User: The target is a YcgL domain-containing protein from Pseudoalteromonas.

Target sequence: MIPRNKCLELGLPEPNDCQKESNYVLSVISQGLTINTNMARYIGIDDLQDVVCAIKRKGYLFTVEDKEAECPSTGRLTPFPIMVLSMTDEQQALYKNEESRKES

Starting minibinder: STLQQLKDLIAKEKNPNIKEDMHLVLAAFRKIDADKGMSKKRLRSKLKQFQDFRAKQEKKDPKAPYILRSAQLLIDYIKSRINN

The two are predicted to dock like this:
Amino acid sequence: MIPRNKCLELGLPEPNDCQKESNYVLSVISQGLTINTNMARYIGIDDLQDVVCAIKRKGYLFTVEDKEAECPSTGRLTPFPIMVLSMTDEQQALYKNEESRKES
Amino acid sequence: STLQQLKDLIAKEKNPNIKEDMHLVLAAFRKIDADKGMSKKRLRSKLKQFQDFRAKQEKKDPKAPYILRSAQLLIDYIKSRINN
């Protein structure tokens, strides 16, 4: 279960009750936010790579990069680039169009 | 297995900042292991990155054995991928 308070501490959206990790991460990046390995572990997602695989299986386009990041609790820079998930503006637009088509 | 050895080393570490960095080494292993088709060029780039990380960490704190062993496990894993 993804802890609601820890998500809010990071400026991330509130998770739905019993939301799957892949659905939550998809909701985060589709809003133009980013999530990295440190943020994921902080909110209880121990294996972000497994989440990446799950989102790819859903067929969504998104970006995976290695970037320097800060530790959420201390501000300390990571000792090497770590995995960061995001969506470009184009990827977000494709996501929103696909969701709209499903409702039409 | 490399995954279990990395987890075991994390469990031994008491310094929370070092422990956090060791979790990042574990995550790097998982990402590289998941990409079974990673090219040798990319593997050599990752190898240099983590060799540099280990060297930098050793200069900063040569008496922090668990993170150095974690880095070495990842380095050895990458070398095995390149040579096979």

Every structure and binding effect discussed here is computed, not measured. What does K31Q do to the binder?

Reply: Predicted affinity is higher, so this variant becomes the parent sequence. K31, in helix 2, forms a salt bridge with target D66 and touches target Q49 and M83. Glutamine keeps the M83 contact and hydrogen-bonds to D66. Binder R42 now pairs with D66, and binder Q49 meets target F80, so the benefit may come partly from these neighbors.

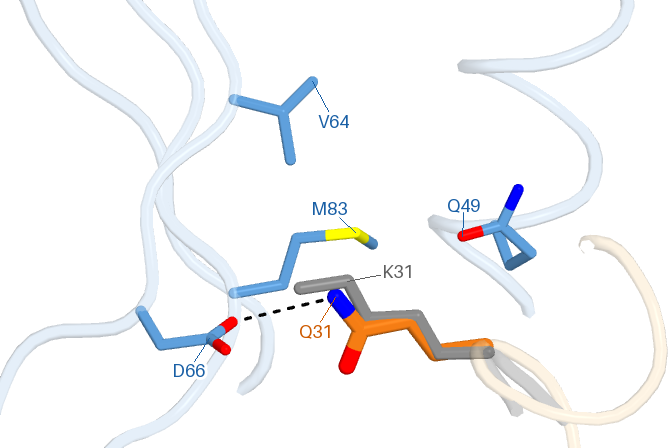
K31Q near target Q49, D66 and M83, with the old side chain gray, the new one orange and target residues blue. These views use one predicted model apiece and draw its polar contacts as dashes; the text counts only contacts that most of the models share.

User: What about H23F?

Reply: Predicted affinity is about the same, and the parent sequence stays. Both rings lie against target R41, suggesting that this helix 2 site accepts either a polar or a nonpolar ring.

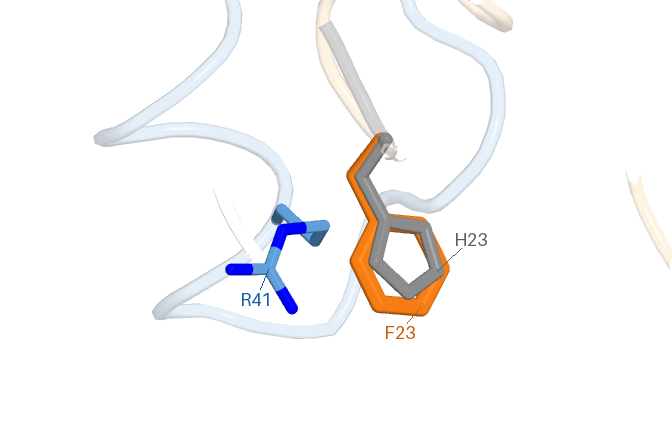
H23F beside target R41.

User: And D21T/H23Y/R30F?

Reply: This is expected to be a much weaker binder. Y23 still rests against target R41, but two helix 2 salt bridges disappear: D21 to target R76, and R30 to target D47. Binder E20 gains one with R41. The lost charge pairs are plausible causes, though the changes cannot be separated.

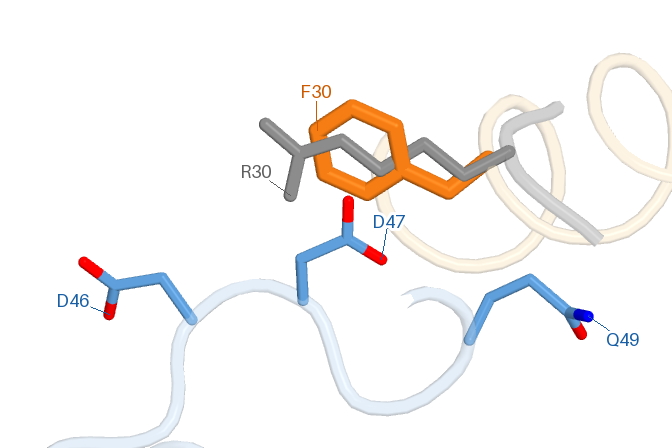
R30F with target D46, D47 and Q49.

User: How does E20K/D21S/Q49R fare?

Reply: It is a far poorer predicted binder. K20 trades contact with target C71 for a hydrogen bond to S73, and R49, in helix 3, pairs with target D66. S21, however, loses the salt bridge to target R76 and only grazes P79. Losing that bridge again hints that it matters, without proving it.

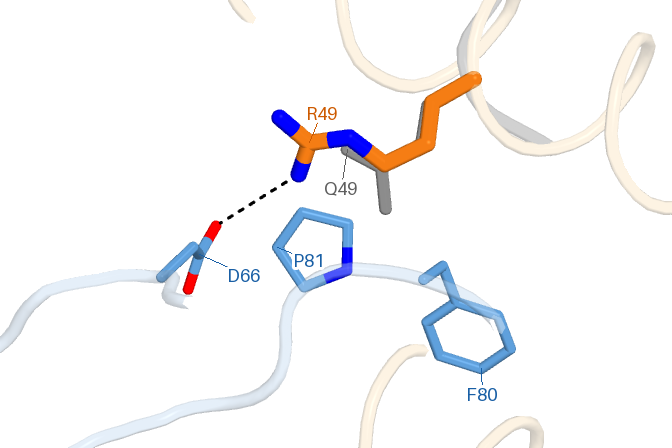
Binder Q49R with target D66, F80 and P81.

User: What happens with K46Y/P65K/Y66H?

Reply: These changes are expected to enhance affinity, and all three enter the parent sequence. In helix 3, Y46 hydrogen-bonds to target D66 where lysine formed a salt bridge, and binder R42 lets go of D66 too. Binder positions 65 and 66, in helix 4, have no lasting target contact before or after. Only Y46 acts directly at the interface, but the other two could influence the fold, so the credit stays with the trio.

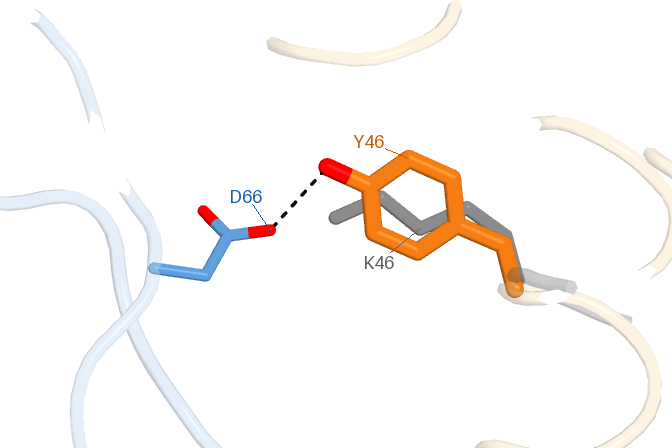
K46Y beside target D66.

User: What about Y46L?

Reply: Predicted affinity is lower, so tyrosine stays. Leucine cannot hydrogen-bond to target D66 and scarcely reaches it. The returning salt bridge from binder R42 does not compensate, which suggests that tyrosine's reach and hydroxyl are useful.

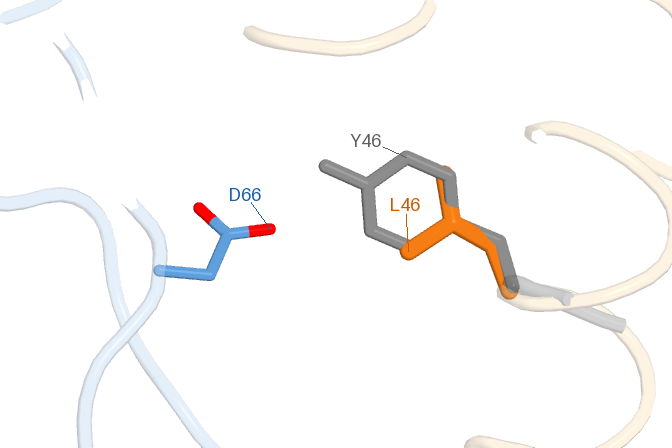
Y46L beside target D66.

User: And E20L/V25M/Q31Y?

Reply: By the model, this variant is far less likely to bind. It has no reliable placement on the target, so its contacts cannot be read. In the parent sequence, E20 is peripheral, V25 touches target F80, and Q31 hydrogen-bonds to target D66. Larger side chains at 25 and 31 might crowd those sites, but that is conjecture.

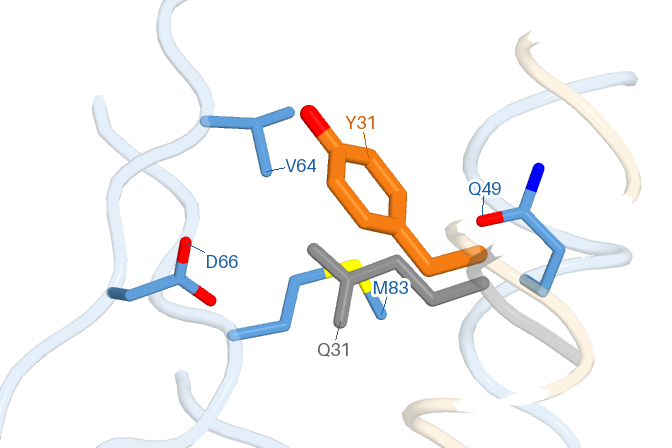
Q31Y with target Q49, V64, D66 and M83.

User: What does E20D/Y46F/F53Y do?

Reply: It is expected to reduce affinity. D20 gains a salt bridge to target R41, and Y53 keeps phenylalanine's contacts with target P79 and F80. F46, lacking the hydroxyl, loses the hydrogen bond to target D66. That echoes Y46L, although the other changes may contribute.

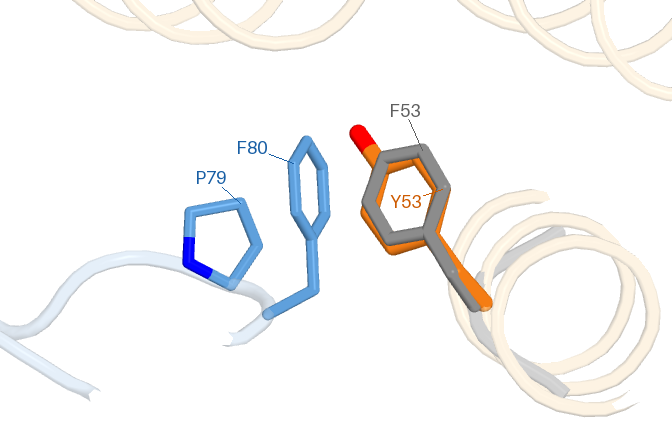
F53Y with target P79 and F80.

User: How about N17W/R30Y/Q31M?

Reply: Predicted affinity is much lower. Three polar links from helix 2 vanish together: N17's backbone hydrogen bond to target R76, R30's salt bridge to target D47, and Q31's hydrogen bond to target D66. Y30 still touches D47, while W17 and M31 only brush the target. These largely nonpolar replacements seem ill suited to charged partners.

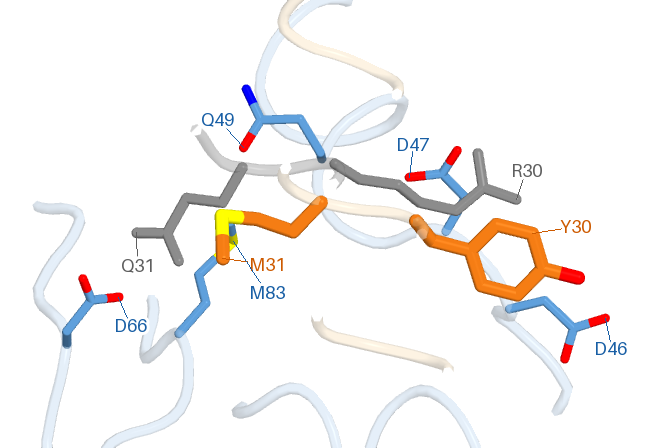
R30Y and Q31M with target D46, D47, Q49, D66 and M83.

User: And L24Y?

Reply: This variant is expected to be a far weaker binder. L24, in helix 2, nestles among target T37, T78, F80 and I82. Tyrosine loses T37, reaches P79 and hydrogen-bonds to N38. Despite the new contacts, its larger, more polar side chain probably fits this site less well than leucine.

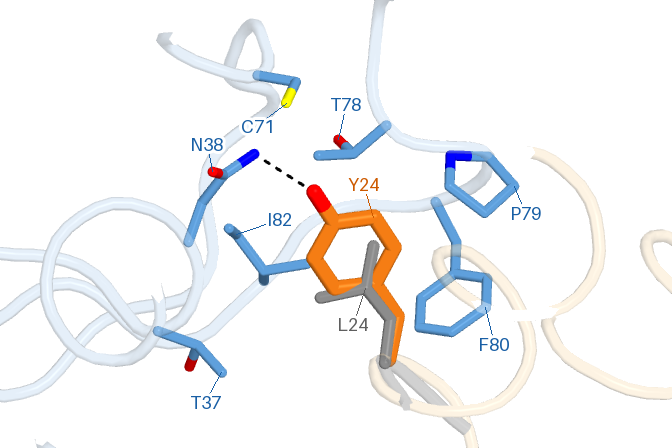
L24Y among target T37, N38, T78, P79, F80 and I82.

User: What about V25A/R30L/A34R?

Reply: It is a poorer predicted binder. Alanine at 25 nearly loses contact with target F80, and L30 gives up the salt bridge to target D47. R34, further along helix 2, takes over that pairing, but the combination still falls short.

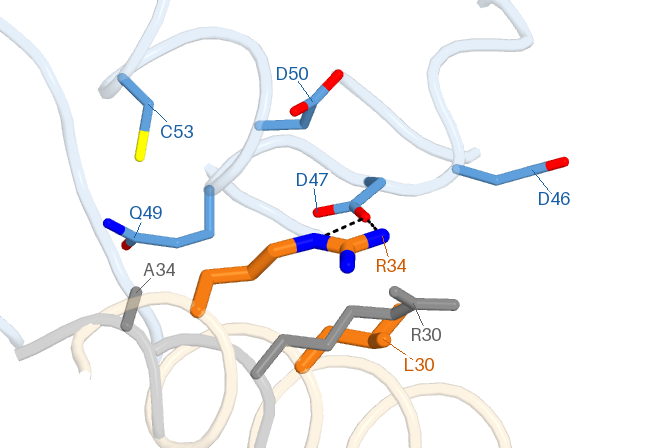
R30L and A34R with target D46, D47, Q49, D50 and C53.

User: How does F53R fare?

Reply: The model makes it much less likely to bind, and finds no dependable bound arrangement. F53, in helix 3, normally lies against target P79 and F80. A flexible, charged arginine is presumably a poor substitute on that nonpolar patch.

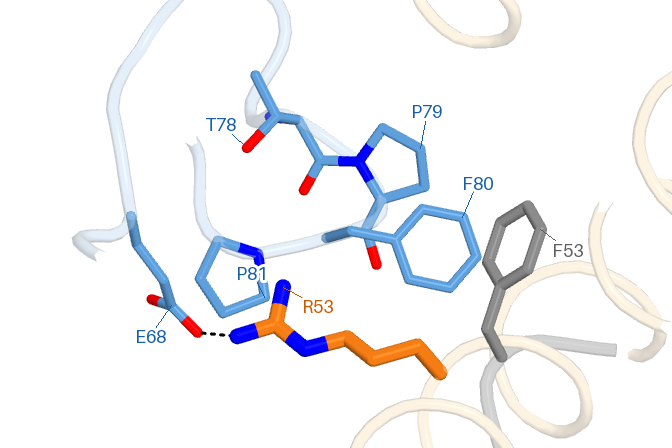
F53R with target E68, T78, P79, F80 and P81.

User: And A34R alone?

Reply: Predicted affinity is lower. Arginine keeps alanine's contact with target Q49 and adds salt bridges to target D47 and D50, while binder H23 loses its hydrogen bond to target R41. The long side chain may shift the helix, though the contacts do not settle the cause.

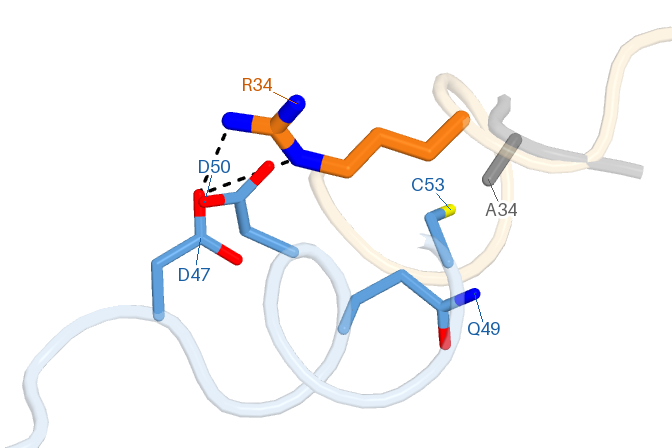
A34R with target D47, Q49, D50 and C53.

User: What about A34W?

Reply: This change is expected to reduce affinity. Tryptophan extends beyond target Q49 to C53 and K56, while binder R30 loses its close packing with target D47 and gains a salt bridge to D50. With two very different large residues falling short, position 34 appears to prefer a small one.

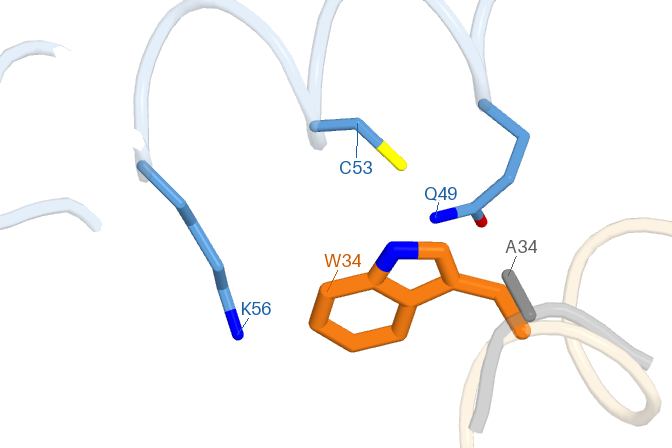
A34W with target Q49, C53 and K56.

User: And F29Y?

Reply: Predicted affinity is essentially unchanged, so F29 stays. Neither ring at this helix 2 position makes lasting contact with the target, which probably explains why the hydroxyl matters little.

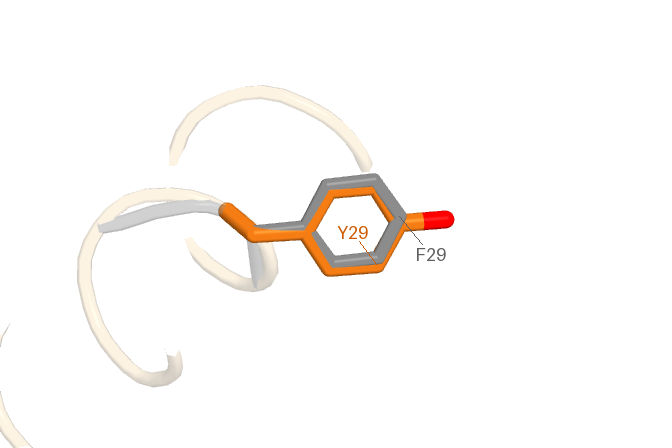
F29Y, with no target residue close enough to be drawn.

User: What does F50W do?

Reply: It gives a much poorer predicted binder. Both rings touch target F80 from helix 3, but with tryptophan, binder Q49 loses its own F80 contact. The larger ring may disturb the close fit there.

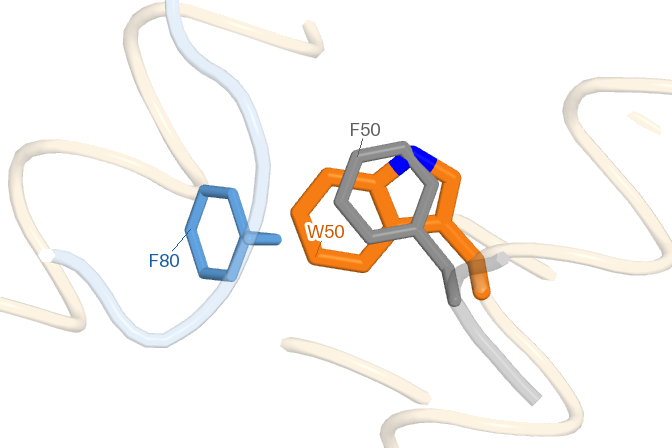
F50W beside target F80.

User: Which design is best overall, and what does this target want?

Reply: The best carries K31Q/K46Y/P65K/Y66H. It is a far better predicted binder than the starting design, with a confidently modelled interface.

Final sequence: STLQQLKDLIAKEKNPNIKEDMHLVLAAFRQIDADKGMSKKRLRSYLKQFQDFRAKQEKKDPKAKHILRSAQLLIDYIKSRINN

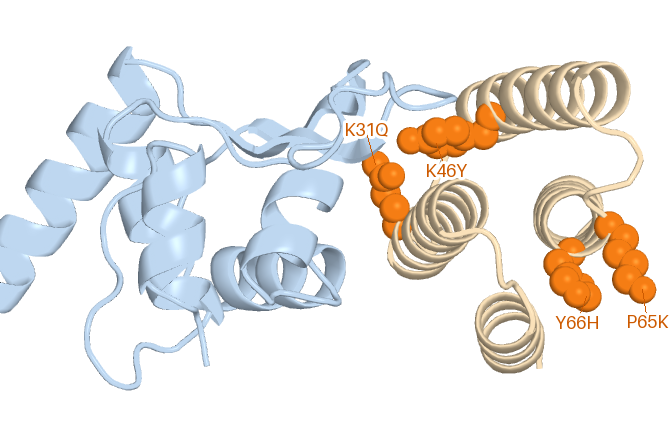
The final complex, with the target pale blue, the binder pale orange and side chains that differ from the start as orange spheres.

The predictions favor a closely fitted nonpolar center around target F80, made of binder L24, V25, F50 and F53. Leucine is preferred to tyrosine at 24, phenylalanine to tryptophan at 50, and phenylalanine to arginine at 53.

Around that center, they favor neutral hydrogen-bond donors, Q31 and Y46, facing target D66. They also support keeping binder N17 and acidic D21 at target R76, and basic R30 at target D47, though these positions were changed only in combinations. Either histidine or phenylalanine suits position 23, against target R41.

The changes to avoid are added bulk at 24, 34 or 50, positive charge at 53, and nonpolar replacements for the polar links. An extra salt bridge or a wider contact does not by itself raise predicted affinity.